# Shaping a minibinder against a bacterial dUTPase

The target is a bacterial deoxyuridine 5'-triphosphate nucleotidohydrolase (dUTPase), an enzyme that splits dUTP into dUMP and pyrophosphate. The site is a surface of strands and loops that mixes hydrophobic and polar side chains.

Target sequence: MVSIIKIKFLEKADKIYDLKRATDGSAGFDLVAITKNNILIKPSKSKIINCGISIEMPKNFEAQVRPRSGLALKNMITVLNAPGTIDSDYRGEICVILINHSSKTFIVERGMRIAQIVFLELPPLKLVKVNKLNESERGEGGFGSTGLKKN

The starting binder is a helical protein of 92 residues: MNKYVEMLLELRAEVIKSYGEKAEKEALSRFTLEVIDGLIEWINERIANGTYNEATARWLLKEFRDWAEEEYKKHPERQSVLDKVLELQRRL

Predicted complex (target, then binder):
Amino acid sequence: MVSIIKIKFLEKADKIYDLKRATDGSAGFDLVAITKNNILIKPSKSKIINCGISIEMPKNFEAQVRPRSGLALKNMITVLNAPGTIDSDYRGEICVILINHSSKTFIVERGMRIAQIVFLELPPLKLVKVNKLNESERGEGGFGSTGLKKN
Amino acid sequence: MNKYVEMLLELRAEVIKSYGEKAEKEALSRFTLEVIDGLIEWINERIANGTYNEATARWLLKEFRDWAEEEYKKHPERQSVLDKVLELQRRL
Repeated sequence: MVSIIKIKFLEKADKIYDLKRATDGSAGFDLVAITKNNILIKPSKSKIINCGISIEMPKNFEAQVRPRSGLALKNMITVLNAPGTIDSDYRGEICVILINHSSKTFIVERGMRIAQIVFLELPPLKLVKVNKLNESERGEGGFGSTGLKKN
Repeated sequence: MNKYVEMLLELRAEVIKSYGEKAEKEALSRFTLEVIDGLIEWINERIANGTYNEATARWLLKEFRDWAEEEYKKHPERQSVLDKVLELQRRL
């Protein structure tokens, strides 16, 4: 069964978005800059970039804004609001706060891929306090274990 | 005045009051001021062009507040800024 995420486009963003995953098997969908004019981010400066979409998710979902590795690696641009959590009741526009850590001015153009959004289903669950945990097959010994002690 | 711009200006004033400390602390203050000014500019621009949305402004402030709280917790010499960040949290 496919869950439906409704997307409302602003500023004619529907003419730019293709609504596909960034790559096969990737967790995220691209977020693009929806600006009227180029936005210059000088060294050590930040700018808020509108992504031109609002979303409606089922109550058992959340979304997260995530950075794109290409911007960080190639341009030294980070996303201040990553992971930026979007609760299922948020109806505002999705925005990205970009920070330029480089020595060069970075130019944000309309349609530039500046971040990604990931959708996560939240299973129903209950946290129950216990005094003791059952032993797992990995036990308490490995580097990857939780390190919980046994009685 | 827009309530989120007012909140940002209050925090801005507190950050400026702490200005002039050690260089690494100065760098954090400068970065913080740049983000605050960017948010104020963004809000005022959206109001001016009729596209202001309060939910979006509140979300952006919440995201910035979360970042500021985590950063200023690392700097006990900047307690007055952290106190202001936490005060603003209660107003969001």

All structures and outcomes here are computed rather than measured, with each effect judged by scoring a predicted interface. Each candidate makes one mutation in the incumbent, the best design so far, and is compared with it.

## 1. A to Q at position 55

Binder A55, on helix 3, only grazes target Y90 and G92. What does a longer glutamine do here?

It leaves predicted binding about the same, and the starting design remains the incumbent. Q55 rests against target Y90 and R91 and hydrogen-bonds to the R91 backbone, so added contacts need not bring a gain.

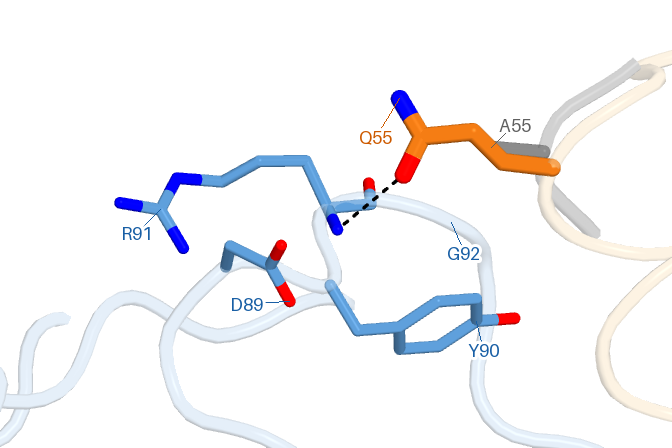
A to Q at position 55, with the old side chain gray, the new one orange, and target Y90, R91 and G92 blue. Each close-up shows one of several predicted models, with close polar atoms joined by dashes; the discussion ignores those that don't recur across predictions.

## 2. V to I at position 35

On helix 2, binder V35 lies against target L80. Does the extra carbon of isoleucine matter?

The two are about level by the score, so valine stays. I35 also meets L80, which suggests that these similarly branched side chains do the same job.

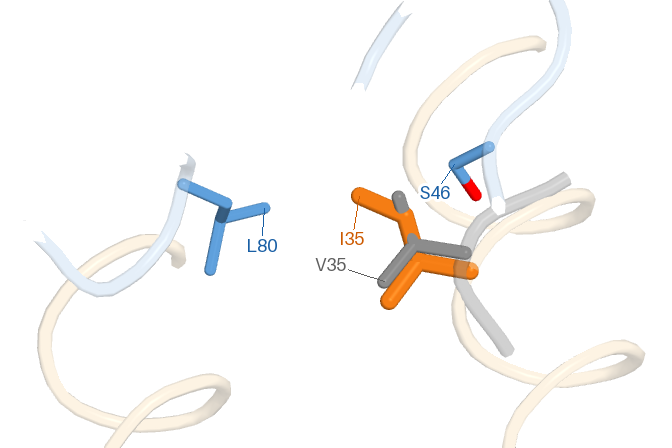
V to I at position 35, beside target S46 and L80.

## 3. E to Q at position 63

Binder E63, on helix 3, sits against target N81 and G84. What follows when its acid becomes the amide of glutamine?

The candidate is predicted to bind more tightly and becomes the incumbent. Q63 keeps those contacts and adds a hydrogen bond to the backbone of target T85. An amide can donate a hydrogen bond where a carboxylate cannot, which probably explains the gain.

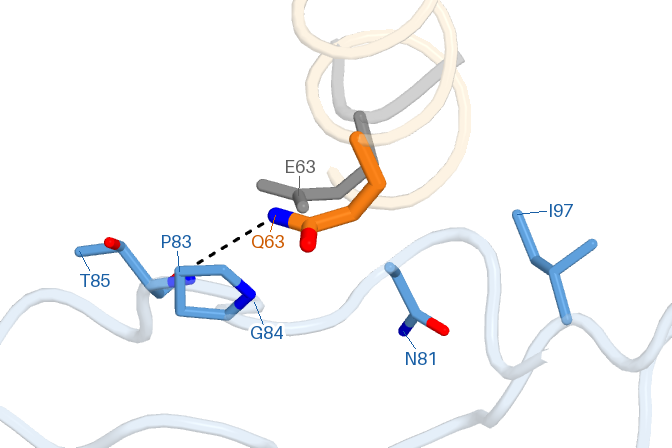
E to Q at position 63, with target N81, G84 and T85.

## 4. F to T at position 31

In the incumbent, F31 on helix 2 leans on target I99 and H101. How does a small, polar threonine compare?

Threonine is superior by the score and is carried forward. T31 only brushes I99, so the contacts do not explain the improvement.

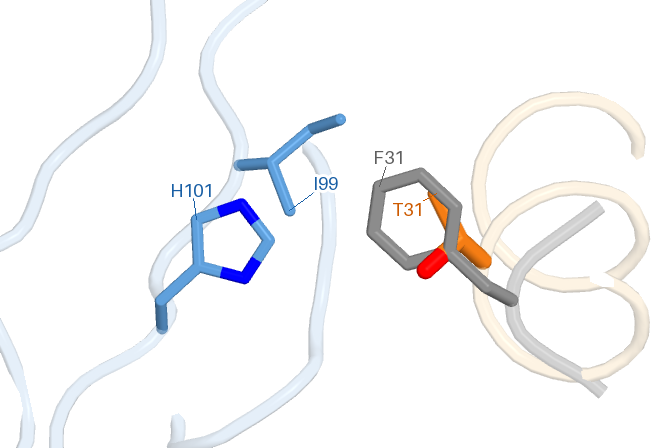
F to T at position 31, near target I99 and H101.

## 5. R to L at position 46

Binder R46, on helix 2, hydrogen-bonds to N50 on a target strand. What happens with leucine in its place?

Predicted binding is far weaker, and the incumbent stands. L46 makes no lasting contact with the target, probably because a hydrocarbon side chain cannot hydrogen-bond to the amide of N50.

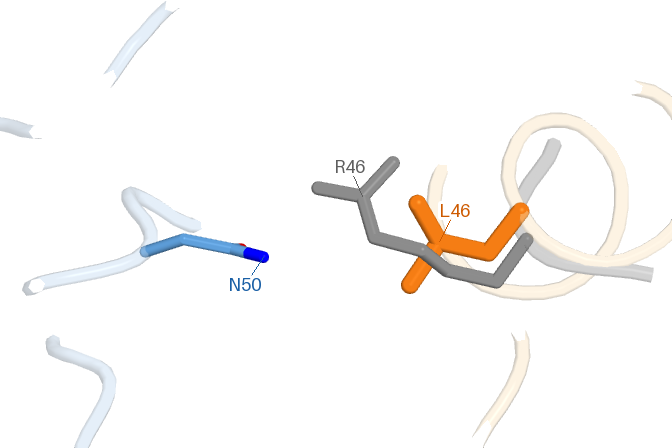
R to L at position 46, with target N50.

## 6. V to L at position 35

Binder V35 now touches both L80 and I99 of the target. How does leucine, which branches farther from the backbone, fare?

This mutation is expected to hurt and is dropped. L35 keeps L80 but not I99, and binder Q63 loses its contact with target G84 and its bond to the T85 backbone. The different shape may shift how the helices sit.

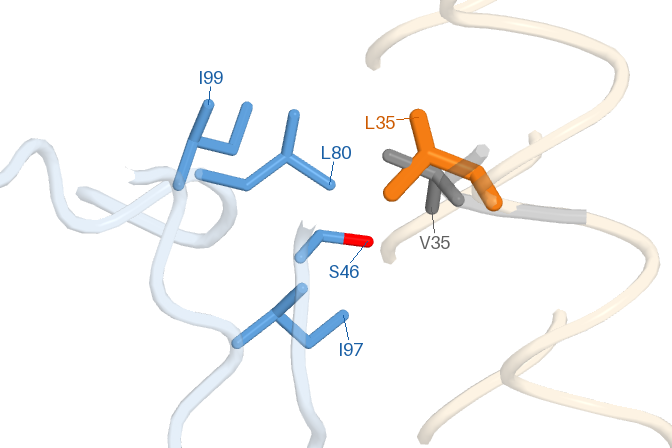
V to L at position 35, among target L80, I97 and I99.

## 7. W to L at position 59

Binder W59, on helix 3, nestles among target I86, Y90, I94 and C95 and hydrogen-bonds to the T85 backbone. What is the effect of leucine?

The candidate is far inferior by the score, so tryptophan stays. L59 reaches only I86 and Y90, and its side chain cannot bond to T85. Binder E41, W42 and T56 also lose polar links to the target, while T56 and Q63 find new ones. A smaller side chain probably leaves this hollow underfilled and unsettles the wider interface.

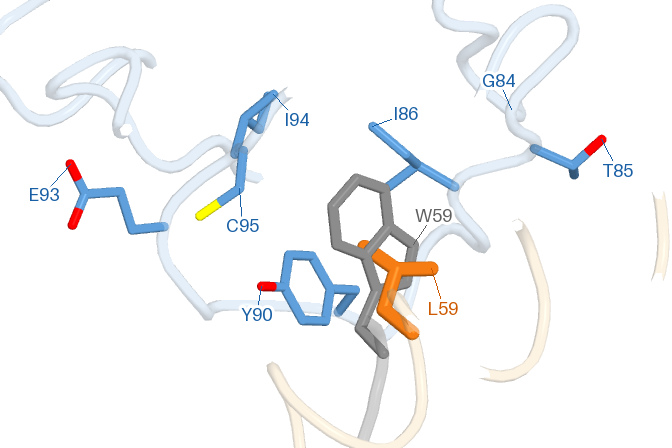
W to L at position 59, with target T85, I86, Y90, I94 and C95.

## 8. Q to T at position 63

Binder Q63 contacts target N81 and G84 and bonds to the T85 backbone. What changes with threonine, also polar but shorter?

The design is predicted to bind more weakly, and glutamine is retained. T63 only skims N81 and G84, although binder V35 gains contact with target I97. Threonine likely lacks the reach for the T85 bond.

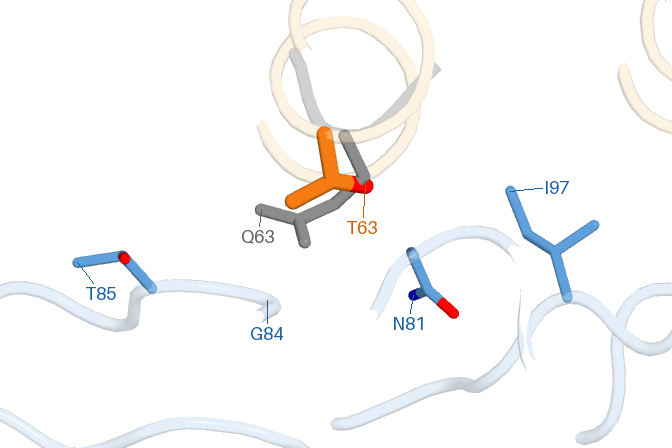
Q to T at position 63, near target N81, G84 and T85.

## 9. W to I at position 59

Binder W59 spans target T85, I86, Y90, I94 and C95. How does the compact, hydrophobic isoleucine perform there?

It is expected to hurt greatly and is not kept. The prediction yields no reliable placement of the binder, so there are no new contacts to interpret. As with leucine, losing the broad ring and its hydrogen bond is a plausible cause.

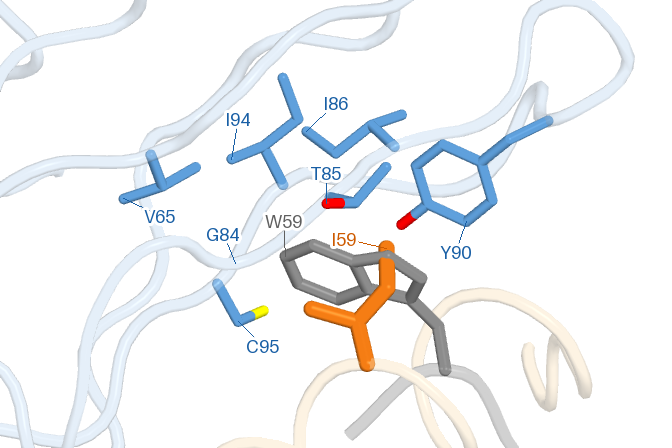
W to I at position 59, with target V65, T85, I86, Y90 and C95.

## 10. V to S at position 35

Binder V35 rests on target L80 and I99. What if it becomes serine, with a small hydroxyl side chain?

Binding is predicted to be much weaker, and valine remains. S35 makes only glancing contact with target S46 and L80. Serine is probably too small and polar to cover this hydrophobic patch.

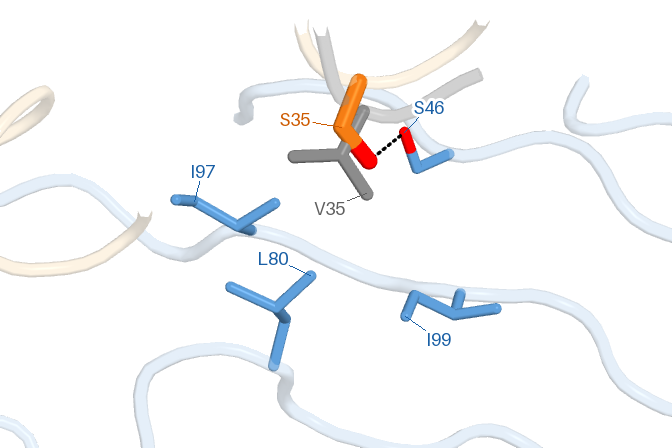
V to S at position 35, beside target S46, L80 and I99.

## 11. W to Y at position 59

The ring of binder W59 bonds to the target's T85 backbone and touches I86, Y90, I94 and C95. Where does tyrosine, another aromatic hydrogen-bond donor, rank?

It is inferior by the score, though less so than leucine or isoleucine, and the incumbent holds. Y59 lies against I86 and Y90 and bonds to the C95 backbone instead. Binder W42 and T56 lose hydrogen bonds, while Q63 gains a bond to target N81. Tyrosine seems to replace only part of tryptophan's surface, and its donor sits in a different place.

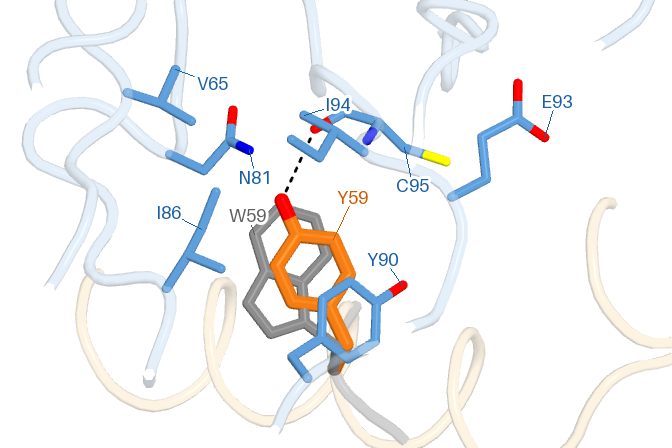
W to Y at position 59, among target I86, Y90, I94 and C95.

## 12. R to E at position 46

Binder R46 carries a positive charge and hydrogen-bonds to target N50. What does reversing the charge with glutamate do?

This candidate is predicted to bind far more tightly and takes over as the incumbent. E46 also bonds to N50, though it lies near the like-charged target E93, and binder W59 loses contact with target I94. The shorter side chain may meet N50 with better geometry, but the contacts alone do not account for so large a gain.

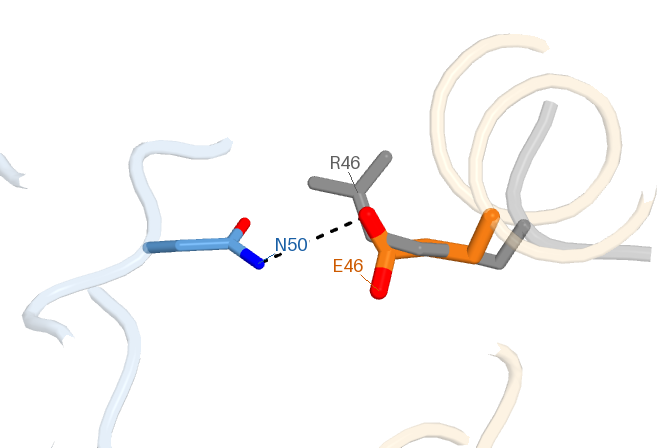
R to E at position 46, with target N50.

## 13. E to I at position 46

Binder E46 bonds to target N50 while sitting close to the negative E93. How does an uncharged isoleucine compare?

By the score it is far inferior, so glutamate stays. I46 has no stable target contact. Binder L60 also parts from target I48, while the backbone of binder E34 gains a bond to target S46. Together with the leucine result, this suggests that partnering N50 matters more than avoiding the nearby charge.

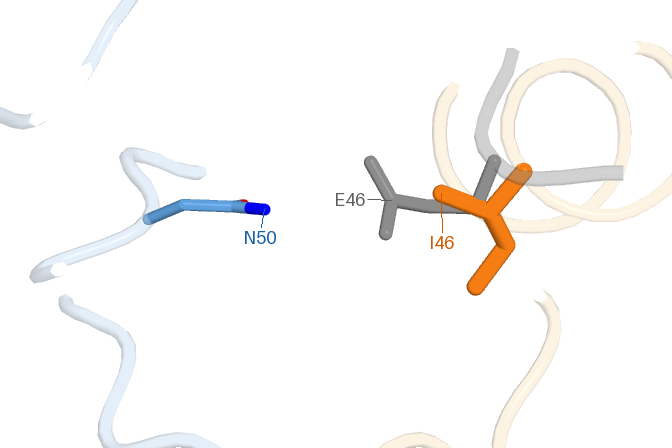
E to I at position 46, with target N50.

## 14. W to T at position 42

Binder W42, on helix 2, covers target I48 and hydrogen-bonds to N50. What comes of putting threonine there?

The mutation is expected to hurt badly and is set aside. T42 still touches I48, but the N50 bond is gone, as are binder E41's salt bridge to target K47 and binder V35's contact with target I99. Tryptophan probably suits this spot because it is long enough to serve I48 and N50 at once.

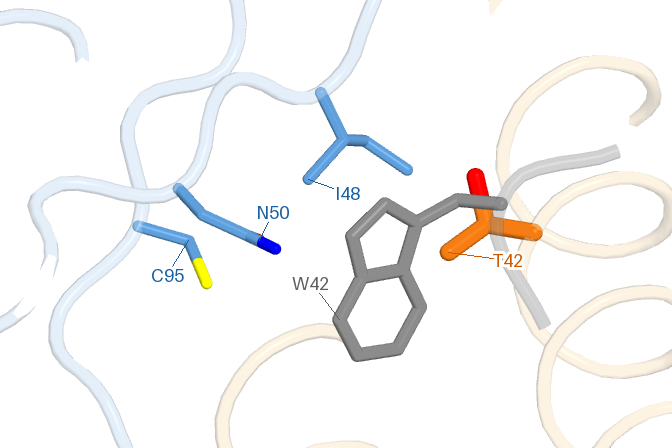
W to T at position 42, near target I48, N50 and C95.

## 15. W to T at position 59

Binder W59 now contacts target V65, I86, Y90 and C95 and still bonds to the T85 backbone. What does threonine make of these surroundings?

Much weaker binding is predicted, and the incumbent is unchanged. T59 touches only Y90. Binder L60 and Q63 lose packing, and new hydrogen bonds from binder T56 and Q63 apparently cannot make up for the missing ring.

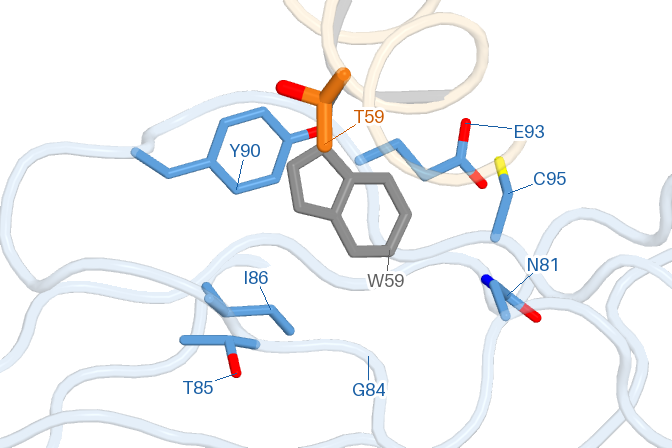
W to T at position 59, with target T85, I86, Y90 and C95.

## 16. N to S at position 49

Binder N49, on helix 2, makes faint contact with target K36. Does shortening it to serine make a difference?

Predicted binding hardly moves, so asparagine stays. S49 touches K36 just as lightly, suggesting that neither residue contributes much.

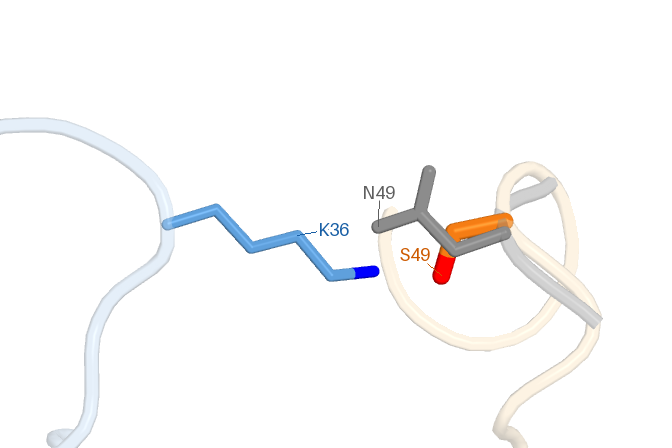
N to S at position 49, beside target K36.

## 17. A to K at position 48

Binder A48, also on helix 2, has no persistent contact with the target. What does a long, positive lysine bring?

The candidate roughly ties with the incumbent by the score and is not adopted. K48 finds no steady partner either, probably because this position lies outside the interface.

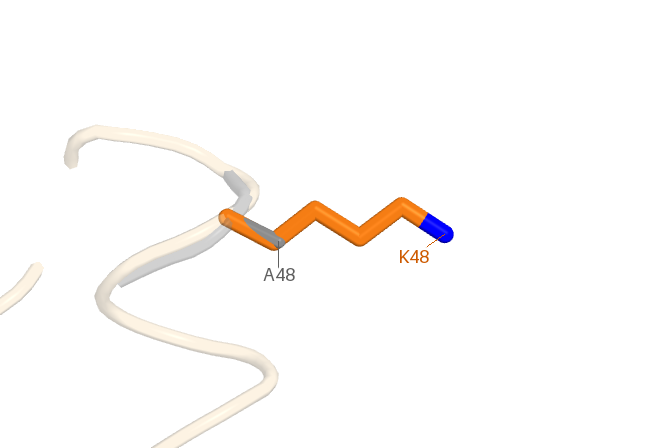
A to K at position 48, with no target residue close enough to be drawn.

## What the predictions favor

The best design is candidate 12, which carries F to T at position 31, R to E at position 46 and E to Q at position 63. It is predicted to bind far more tightly than the start, and its interface is modelled with confidence.

Its sequence: MNKYVEMLLELRAEVIKSYGEKAEKEALSRTTLEVIDGLIEWINEEIANGTYNEATARWLLKQFRDWAEEEYKKHPERQSVLDKVLELQRRL

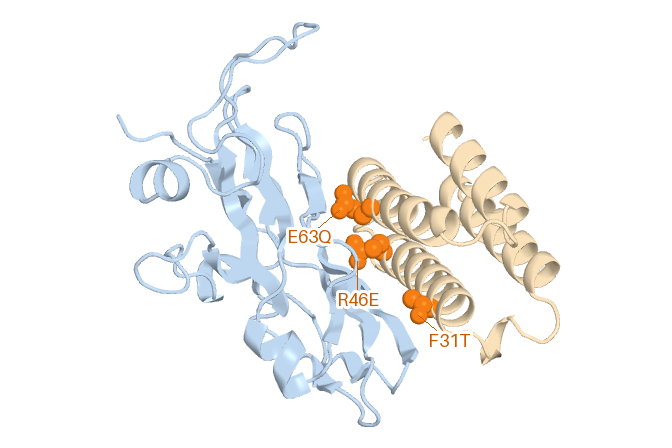
The whole final complex, with the target pale blue, the binder pale orange and the side chains that differ from the start as orange spheres.

On binder helix 3, the predictions favor tryptophan at 59, which fills the space by target I86, Y90 and C95 and bonds to the T85 backbone. Tyrosine is inferior there, and leucine, isoleucine and threonine are far inferior. At 63 they favor glutamine, a neutral donor long enough to reach the same backbone, over glutamate or threonine.

On helix 2, they favor hydrogen-bonding partners for target N50: tryptophan at 42, and glutamate ahead of arginine at 46. Position 35 does best with valine or isoleucine against target L80. Threonine outranks phenylalanine at 31 for unclear reasons.

Salt bridges from binder E34 and E41 to target K45 and K47, along with contacts from binder L39, T56, L60 and W67, complete the modelled interface, though no mutation tests them. The mutations at binder positions 48, 49 and 55 matter little. The predictions argue against shrinking either tested tryptophan, placing leucine or serine at 35, or putting a hydrophobic side chain at 46.